# Reading an antibody interface on ferrous iron transport protein A

The surface covered by this binder combines part of a helix, short stretches of strand and the loops beside them, mixing charged and aromatic side chains with exposed backbone. It belongs to bacterial ferrous iron transport protein A. The binder is an antibody Fv made of heavy-chain (HC) and light-chain (LC) variable domains. All structures and binding outcomes here are predictions, with no experimental measurements behind them.

Target sequence: MEKTLEAFEIGESGRVKSVAGEGKIKRRLFDMGITPGAEILMRKRAPLGDPIEVTVRGYELTLRKTEAACVLMTEVKK

Starting design: VH: QVQLVQSGAEVKKPGASVKVSCKAFGYTFTSYYMHWVRQAPGQGLEWVGWININGGKKEYAQKFQGRVTMTRDTSISTAYMELSRLRSDDTAVYYCAREADVSQALAIWGQGTMVTVSS VL: DIQMTQSPSSVSASVGDRVTIACRASESITKYLNWYQQRPGKAPQLLIYAASDLQSGVPSRFSGSGSGTDFTLTINSLQPEDFATYYCQQYLGRDQTFGGGTKLEIK

Backbone model:
């Protein structure tokens, strides 16, 4: 099952299949550890739905919905 | 084809430093983490750390904090591991290893670099 | 630090046998566990990631199971090329610790 990281429900996890886009947003995502194969756990969402907090590579990371929408996830499980 | 090619064997005295190189071929170097793993003769695998090739962020195993430095040169697709203040129990084969396309597991390994530390 | 304990440290078996190798974590790592094979004089090769997912190109006689603290690698119908040392690795913690290894020898 594939969907964007933006679409994750709290408690879902999966693996990064690809990161869409070019330039600065893709480089920022890669620098934060969001690279092909990285495992991501959806932790929580701000009251307005943006930003979201995920666990990646042993640390917690805050993403905007626009950033999370660039991340295609696979093997999504709860 | 995807591969990692490491620098040649080194012989060092206690107290010296060593810098091992790992040149990447056949993939986008900046899209993946590179790990370093060592293995002393007759012993198991020991994780040394990783470097995010994009941006250069690093994480080192606790026992190597203060003695190891991981760097990379993206212009020549090469990662480096430098270990300082060498002692005899640093004698090991040092591997670079790239994460898989589909997981954080280590799918692509270099051939290993033997580092011998002897007085 | 998450400690990984492998057992047994060595096992003797014959071609065609079924072998089970265990790995125990000192605290829950959920499914964040990989298995590697290392033949003498060679770099390790990835077998299993995320406890049970078979790496591309790995024969189906290899399987992984477990979650939490207790994990198992099973090799069905051993082949000559399977005589090697096997390592687990956890990747939940900051230090991505390997187990001590299990040497599989021909009987």
């Amino acid at each position: 099952m594939e969907k964007t990281l933006e679409a994750f429900e709290i408690g879902e996890s999966g693996r990064v299949k690809s990161v869409a886009g070019e330039g600065k947003i893709k480089r920022r995502l890669f620098d934060m550890g969001i690279t092909p194969g990285a495992e991501i756990l959806m932790r929580k969402r701000a009251p307005l739905g943006d930003p979201i907090e995920v666990t990646v590579r042993g640390y917690e990371l805050t993403l905007r919905k626009t950033e999370a929408a660039c991340v295609l996830m696979t093997e999504v499980k709860k | 084809q995807v591969q990692l090619v490491q620098s040649g064997a080194e012989v060092k005295k206690p107290g010296a430093s060593v810098k091992v190189s790992c040149k990447a071929f056949g993939y986008t170097f900046t899209s993946y983490y590179m790990h370093w793993v060592r293995q002393a003769p007759g012993q198991g695998l020991e994780w040394v750390g990783w470097i995010n090739i994009n941006g250069g962020k690093k994480e080192y195993a606790q026992k190597f904090q203060g003695r190891v430095t991981m760097t990379r040169d993206t212009s020549i697709s090469t990662a480096y591991m430098e270990l300082s203040r060498l002692r005899s129990d640093d004698t090991a084969v040092y591997y670079c290893a790239r994460e898989a396309d589909v997981s954080q597991a280590l799918a692509i390994w270099g051939q290993g670099t033997m580092v011998t530390v002897s007085s | 630090d998450i400690q990984m304990t492998q057992s047994p440290s060595s096992v003797s078996a014959s071609v065609g046998d079924r072998v089970t190798i265990a790995c125990r974590a000192s605290e829950s790592i959920t499914k964040y566990l990989n298995w590697y094979q290392q033949r003498p004089g060679k770099a390790p090769q990835l077998l299993i990631y995320a406890a049970s997912d078979l790496q591309s190109g790995v024969p189906s006689r290899f399987s992984g199971s477990g979650s939490g603290t207790d994990f198992t690698l099973t090799i069905n119908s051993l082949q000559p090329e399977d005589f090697a040392t096997y390592y687990c690795q956890q990747y939940l913690g900051r230090d991505q610790t390997f187990g001590g290894g299990t040497k599989l020898e021909i009987k």

Numbering is sequential along each chain, not by an antibody scheme, and binder residues carry an HC or LC prefix. Each mutant is made from and compared with the baseline, the best design so far.

## CDR-H3 and the light-chain loops

Q: What does HC Ser103Phe + LC Tyr91Gly do to the starting design?

A: The modelled interaction gets weaker, and the start remains the baseline. CDR-H3 gains an aromatic ring while CDR-L3 loses one. Neither design has a reliable position on the target, so contacts cannot explain the result.

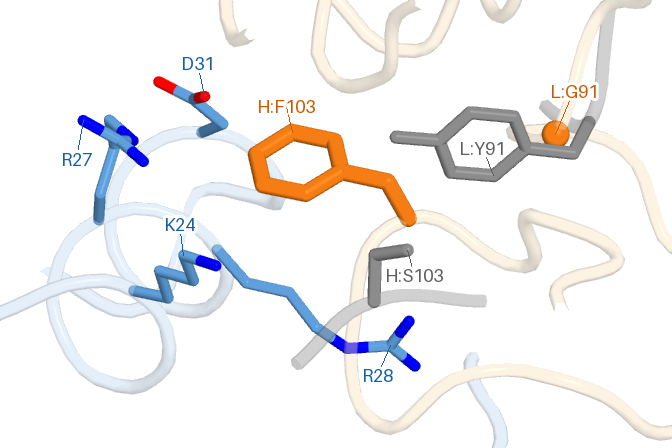
HC Ser103Phe + LC Tyr91Gly near target Lys24, Arg27, Arg28 and Asp31, with the old binder laid onto the new pose (old side chains gray, new ones orange, target residues blue). Here and below, any dashes link polar atoms that lie close in one sampled model; the text follows the consensus of the predictions, so the two can differ.

Q: How does LC Tyr91Trp, with its larger ring system, fare?

A: This mutant is less likely to bind, by the model, and is set aside. Its placement is as uncertain as the baseline's, leaving no structural explanation.

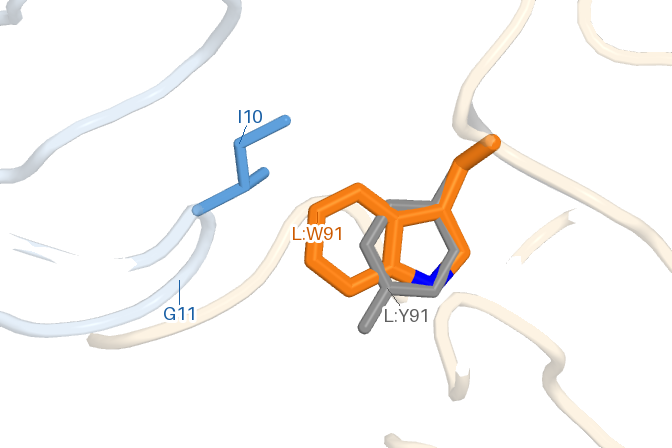
LC Tyr91Trp near target Ile10 and Gly11, with the old binder laid onto the new pose.

Q: What follows from LC Lys31His + LC Tyr32Leu in CDR-L1?

A: The modelled interaction gets far stronger, and this mutant becomes the baseline. The binder now has a well-defined position. LC His31 hydrogen-bonds to target Glu39 and rests against target Lys77, while LC Leu32 also lies against Glu39. A compact hydrogen-bonding group beside a smaller hydrophobic side chain may suit this strand, though neither edit can be credited alone.

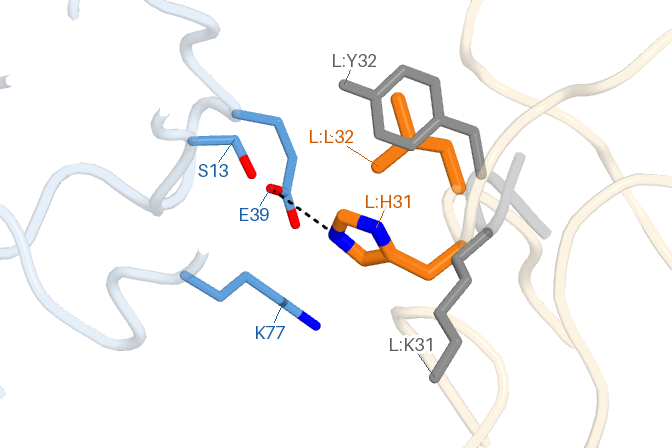
LC Lys31His + LC Tyr32Leu with target Ser13, Glu39 and Lys77.

Q: What is the effect of LC Leu92Phe in CDR-L3?

A: By the model, the mutant is more likely to bind, so the edit is kept. Both side chains only graze target Gly58. Elsewhere, target Tyr59 gains a hydrogen bond from HC Glu59 and contact with LC Arg94, suggesting that the ring helps indirectly by settling nearby loops.

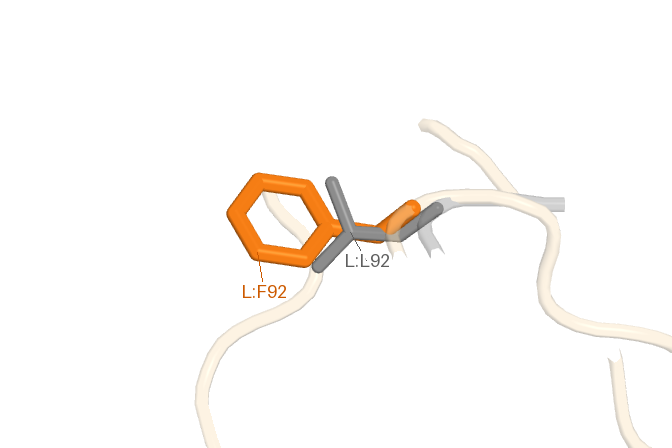
LC Leu92Phe, with no target residue close enough to be drawn.

## Around target Arg57 and Glu39

Q: What happens with HC Tyr33Gln in CDR-H1?

A: The modelled interaction gets much weaker, and the baseline stands. Tyrosine lies against target Gly33 and Arg57, whereas glutamine reaches only Arg57. HC Trp50 shifts from target Tyr59 to Arg57, and LC His31 and LC Arg94 also lose contacts. The broad ring probably fills a space that a slender amide cannot.

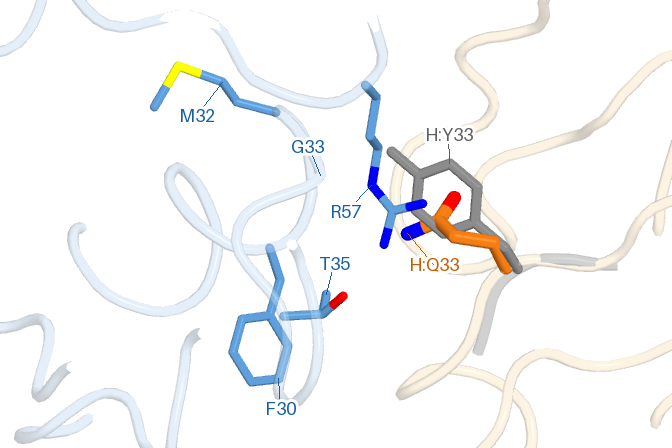
HC Tyr33Gln with target Phe30, Met32, Gly33, Thr35 and Arg57.

Q: How does CDR-L3 respond to LC Tyr91Pro?

A: Binding is far less likely, by the model, so tyrosine stays. Its ring sits against target Glu39 in the baseline, while the mutant cannot be placed reliably. Proline removes that surface and may also distort the loop.

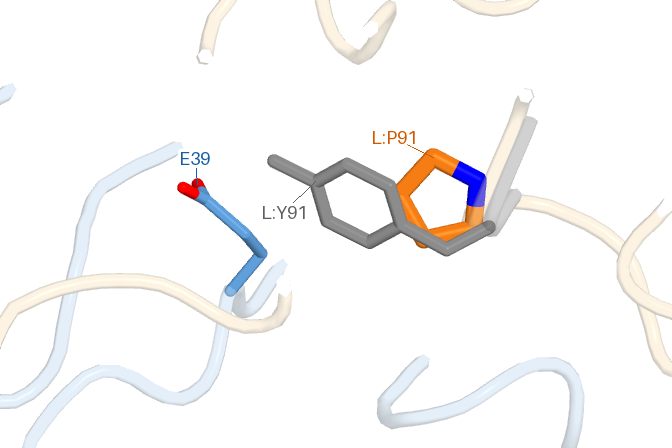
LC Tyr91Pro beside target Glu39.

Q: What comes of HC Val102Tyr + LC Arg94Ile?

A: The modelled interaction becomes far weaker, and both edits are dropped. In the baseline, HC Val102 in CDR-H3 brushes target Arg15 and Gly37. LC Arg94 lies along target Gly58 and Tyr59 and hydrogen-bonds to the Gly58 backbone. The mutant has no dependable pose, which could reflect the added bulk, the lost arginine or both.

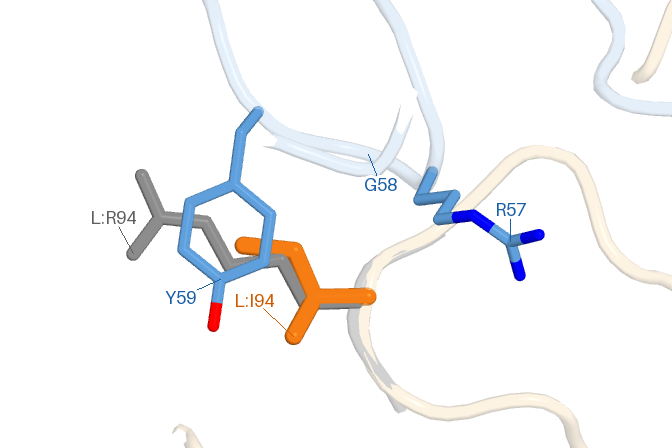
LC Arg94Ile with target Arg57, Gly58 and Tyr59, the mutant laid onto the baseline's pose.

Q: Where does LC Tyr91Met, a flexible hydrophobic replacement, leave the design?

A: It is much less likely to bind, by the model, and the edit is discarded. Methionine makes no lasting target contact where tyrosine meets target Glu39. LC Arg94 also loses its backbone hydrogen bond, and LC Asp53 comes close to target Glu75, another negative charge. Hydrophobic character alone seems insufficient here.

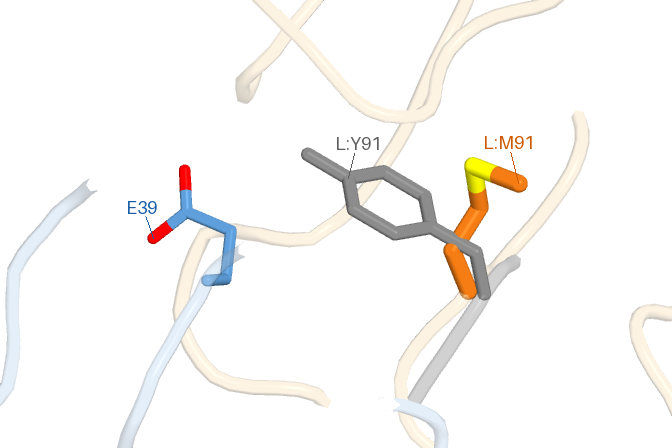
LC Tyr91Met beside target Glu39.

Q: What does HC Tyr33Pro do?

A: It makes the modelled interaction much weaker and is not kept. The tyrosine's packing against target Gly33 and Arg57 gives way to faint contact with Thr35 and Arg57. HC Trp50 again leaves target Tyr59 for Arg57. Since glutamine produces the same shift, the tyrosine ring may help hold this neighbour in place.

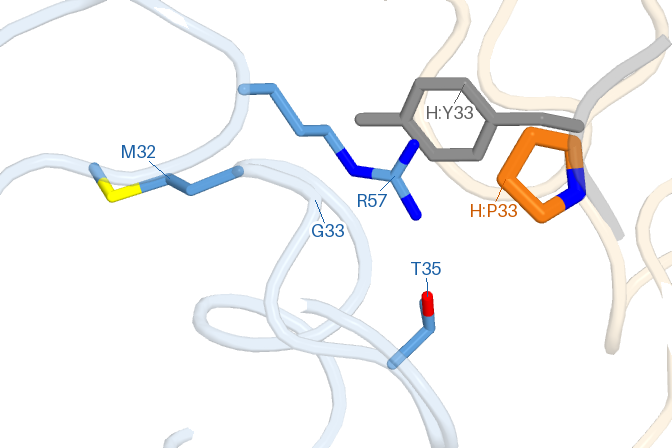
HC Tyr33Pro with target Met32, Gly33, Thr35 and Arg57.

Q: How does HC Asp101Ser + LC Leu32Phe compare with the baseline?

A: The model makes it far less likely to bind, so the baseline holds. Beforehand, HC Asp101 in CDR-H3 skims target Pro36 and Gly37, and LC Leu32 fits against target Glu39. Afterwards, the binder's position is uncertain. Phenylalanine may crowd the strand, but its effect cannot be separated from the lost charge.

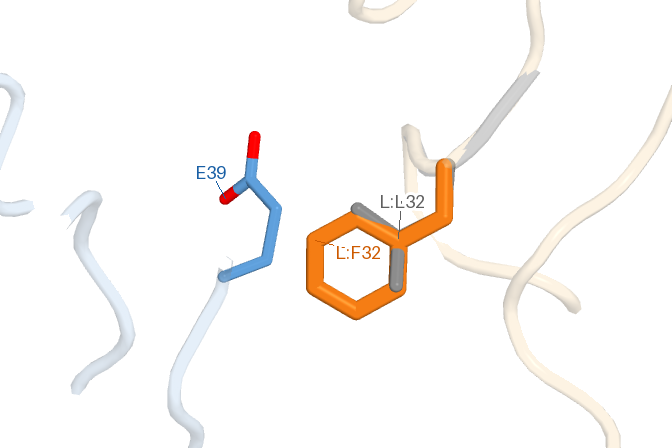
LC Leu32Phe beside target Glu39, the mutant laid onto the baseline's pose.

Q: What about HC Ser103Phe on its own?

A: The modelled interaction gets far weaker, and serine is retained. Serine makes only light contact with target Arg15 and Gly37, yet with phenylalanine no trustworthy pose emerges. There is probably too little room for a ring at this point in CDR-H3.

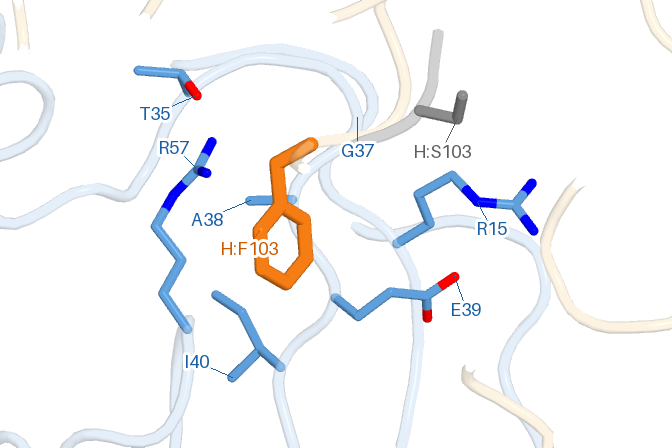
HC Ser103Phe among target residues including Arg15, Gly37, Glu39 and Arg57, the mutant laid onto the baseline's pose.

## The target's Tyr59 loop and helix

Q: What is the result of LC Arg94Pro?

A: This mutant is far less likely to bind, by the model, and is set aside. Proline still lies against target Gly58 and Tyr59 but cannot donate the hydrogen bond to Gly58, and HC Trp50 loses contact with Tyr59. The missing charge or a stiffened loop could contribute.

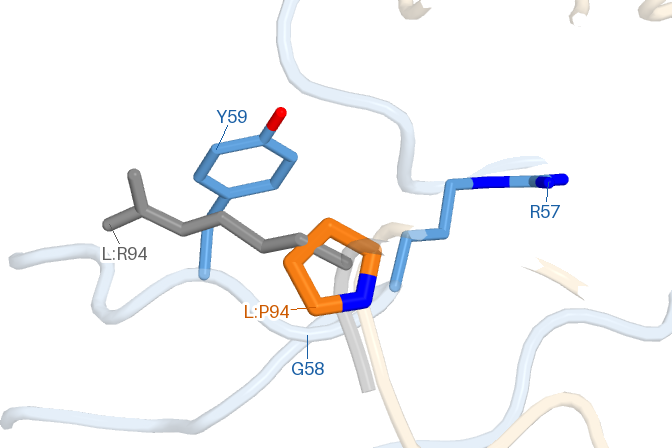
LC Arg94Pro with target Arg57, Gly58 and Tyr59.

Q: How does HC Asn52Thr + LC Phe92Asn turn out?

A: The modelled interaction is much weaker, so neither edit carries forward. HC Asn52 in CDR-H2 hydrogen-bonds to the backbone of target Phe30 and Asp31 in the helix, while threonine only grazes Asp31. LC Asn92 brushes target Gly58 as phenylalanine does. Target Tyr59 loses its contacts with HC Trp50 and HC Glu59, and target Lys77 parts from LC His31. Either edit could be responsible.

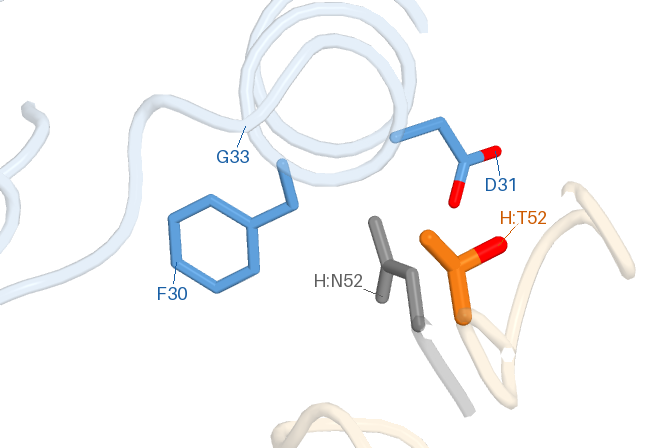
HC Asn52Thr with target Phe30, Asp31 and Gly33.

Q: What follows from HC Lys57Tyr + HC Ser103Thr?

A: By the model, binding becomes far less likely, and the baseline is unchanged. HC Lys57 in CDR-H2 rests on target Tyr59, and HC Ser103 sits near target Arg15 and Gly37. Both replacements are bulkier and might crowd these sites, but the mutant's placement is too uncertain to tell.

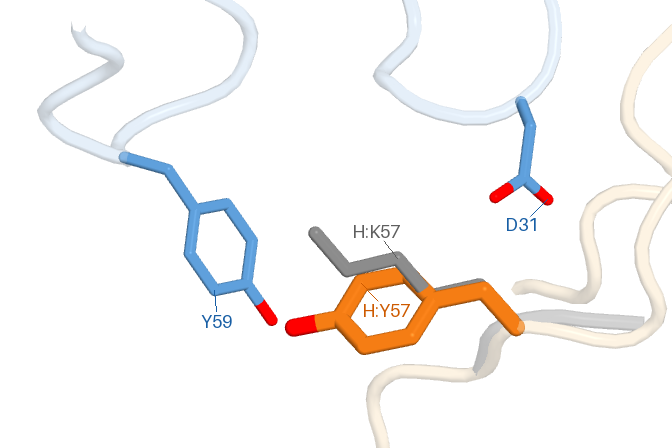
HC Lys57Tyr with target Asp31 and Tyr59, the mutant laid onto the baseline's pose.

## CDR-H3 and the light-chain rim

Q: What happens when HC Ala100Gly removes a methyl group from CDR-H3?

A: The modelled interaction gets stronger, making this the new baseline. Alanine has no persistent target contact, while glycine just reaches target Pro36. LC His31 meanwhile loses contact with target Lys77. These small changes do not explain the gain, although glycine may let the loop bend more comfortably.

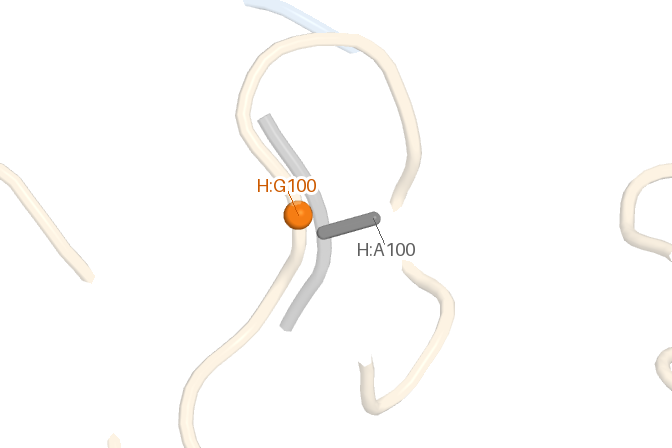
HC Ala100Gly, with no target residue close enough to be drawn.

Q: How does LC Arg94Lys fare?

A: It is about as likely to bind as the baseline, by the model, and arginine stays. Lysine keeps the contact with target Gly58 and Tyr59 but lacks the backbone hydrogen bond. That bond therefore looks dispensable. Length, flexibility or positive charge, all missing from proline, may matter more.

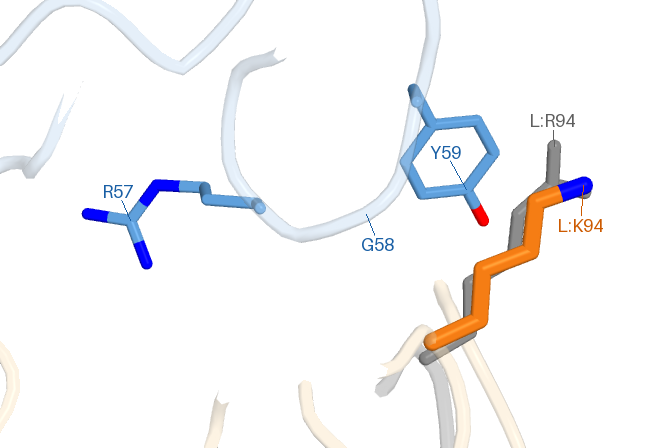
LC Arg94Lys with target Arg57, Gly58 and Tyr59.

Q: What does HC Gln104Asn, one methylene shorter, do in CDR-H3?

A: The modelled interaction gets far weaker, and the edit is dropped. Glutamine lies against target Ala38 and Arg57 and hydrogen-bonds to the backbone of Glu39. Asparagine keeps only the Ala38 contact. LC Arg94 also loses its hydrogen bond, and LC Asp53 approaches the like-charged target Glu75. The amide apparently needs glutamine's full reach.

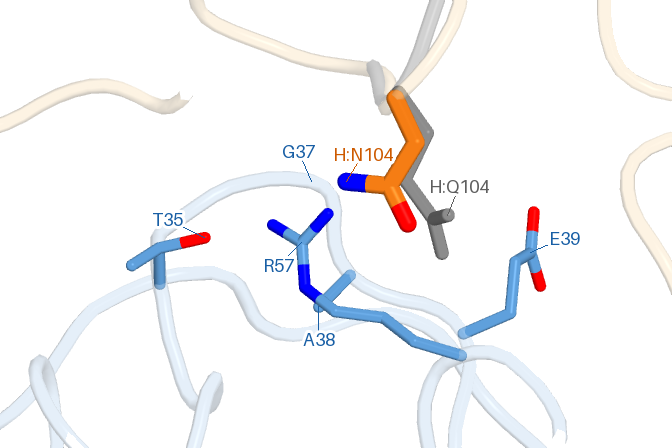
HC Gln104Asn with target Thr35, Gly37, Ala38, Glu39 and Arg57.

Q: What is the effect of the framework edit LC Tyr49Glu?

A: The mutant is much less likely to bind, by the model, so tyrosine remains. The ring only brushes target Arg15, and although glutamate could in principle pair with that arginine, no reliable pose results. The contacts leave this unexplained. The ring may support nearby loops, or another negative charge near LC Asp53 may be costly.

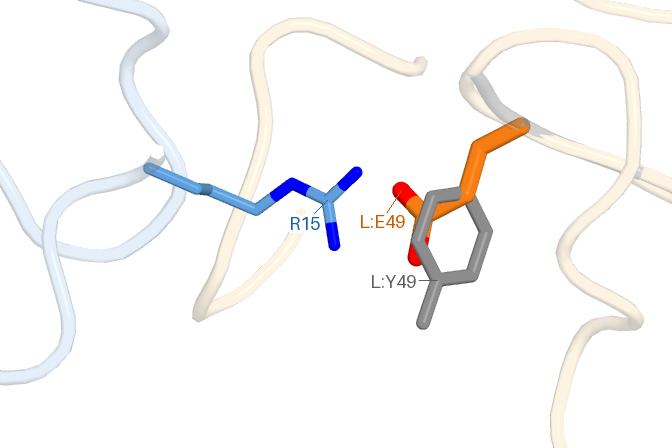
LC Tyr49Glu beside target Arg15, the mutant laid onto the baseline's pose.

## The whole interface

The best design in the series carries HC Ala100Gly + LC Lys31His + LC Tyr32Leu + LC Leu92Phe. By the model, it is far more likely to bind than the start, and its interface is predicted with confidence.

Final design: VH: QVQLVQSGAEVKKPGASVKVSCKAFGYTFTSYYMHWVRQAPGQGLEWVGWININGGKKEYAQKFQGRVTMTRDTSISTAYMELSRLRSDDTAVYYCAREGDVSQALAIWGQGTMVTVSS VL: DIQMTQSPSSVSASVGDRVTIACRASESITHLLNWYQQRPGKAPQLLIYAASDLQSGVPSRFSGSGSGTDFTLTINSLQPEDFATYYCQQYFGRDQTFGGGTKLEIK

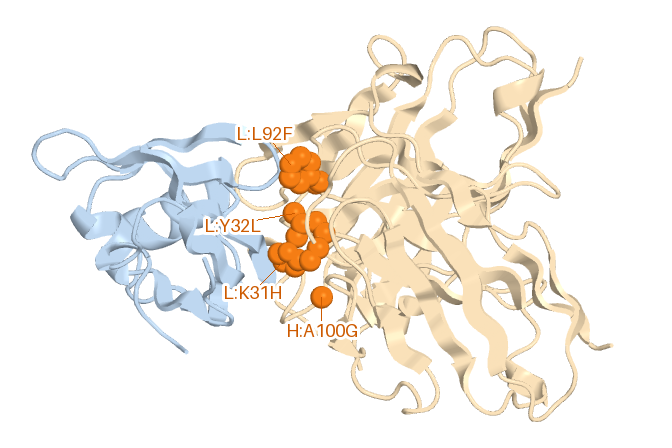
The whole final complex, with the target pale blue, the binder pale orange and the side chains that differ from the start as orange spheres.

Around target Glu39, the predictions favor LC His31 as a hydrogen-bond partner together with compact, hydrophobic LC Leu32, the ring of LC Tyr91, and the long amide of HC Gln104. The target's arginines take acidic partners, with salt bridges from HC Glu99 to Arg57 and from LC Asp53 to Arg15, though neither is tested by an edit. Target Arg57 also takes aromatic packing from HC Tyr33.

On the helix, the favored design uses the amides of HC Asn52 and HC Asn54 to hydrogen-bond to backbone. It surrounds target Tyr59 with HC Trp50, HC Lys57, HC Glu59 and a long, positive side chain at LC position 94. LC Phe92 and HC Gly100 appear to help indirectly.

The predictions argue against removing the rings of HC Tyr33 or LC Tyr91, shortening HC Gln104, and placing proline at LC position 94. They also disfavor a large ring at HC position 103 and an acid at LC position 49, even though the original residues there make little direct contact with the target.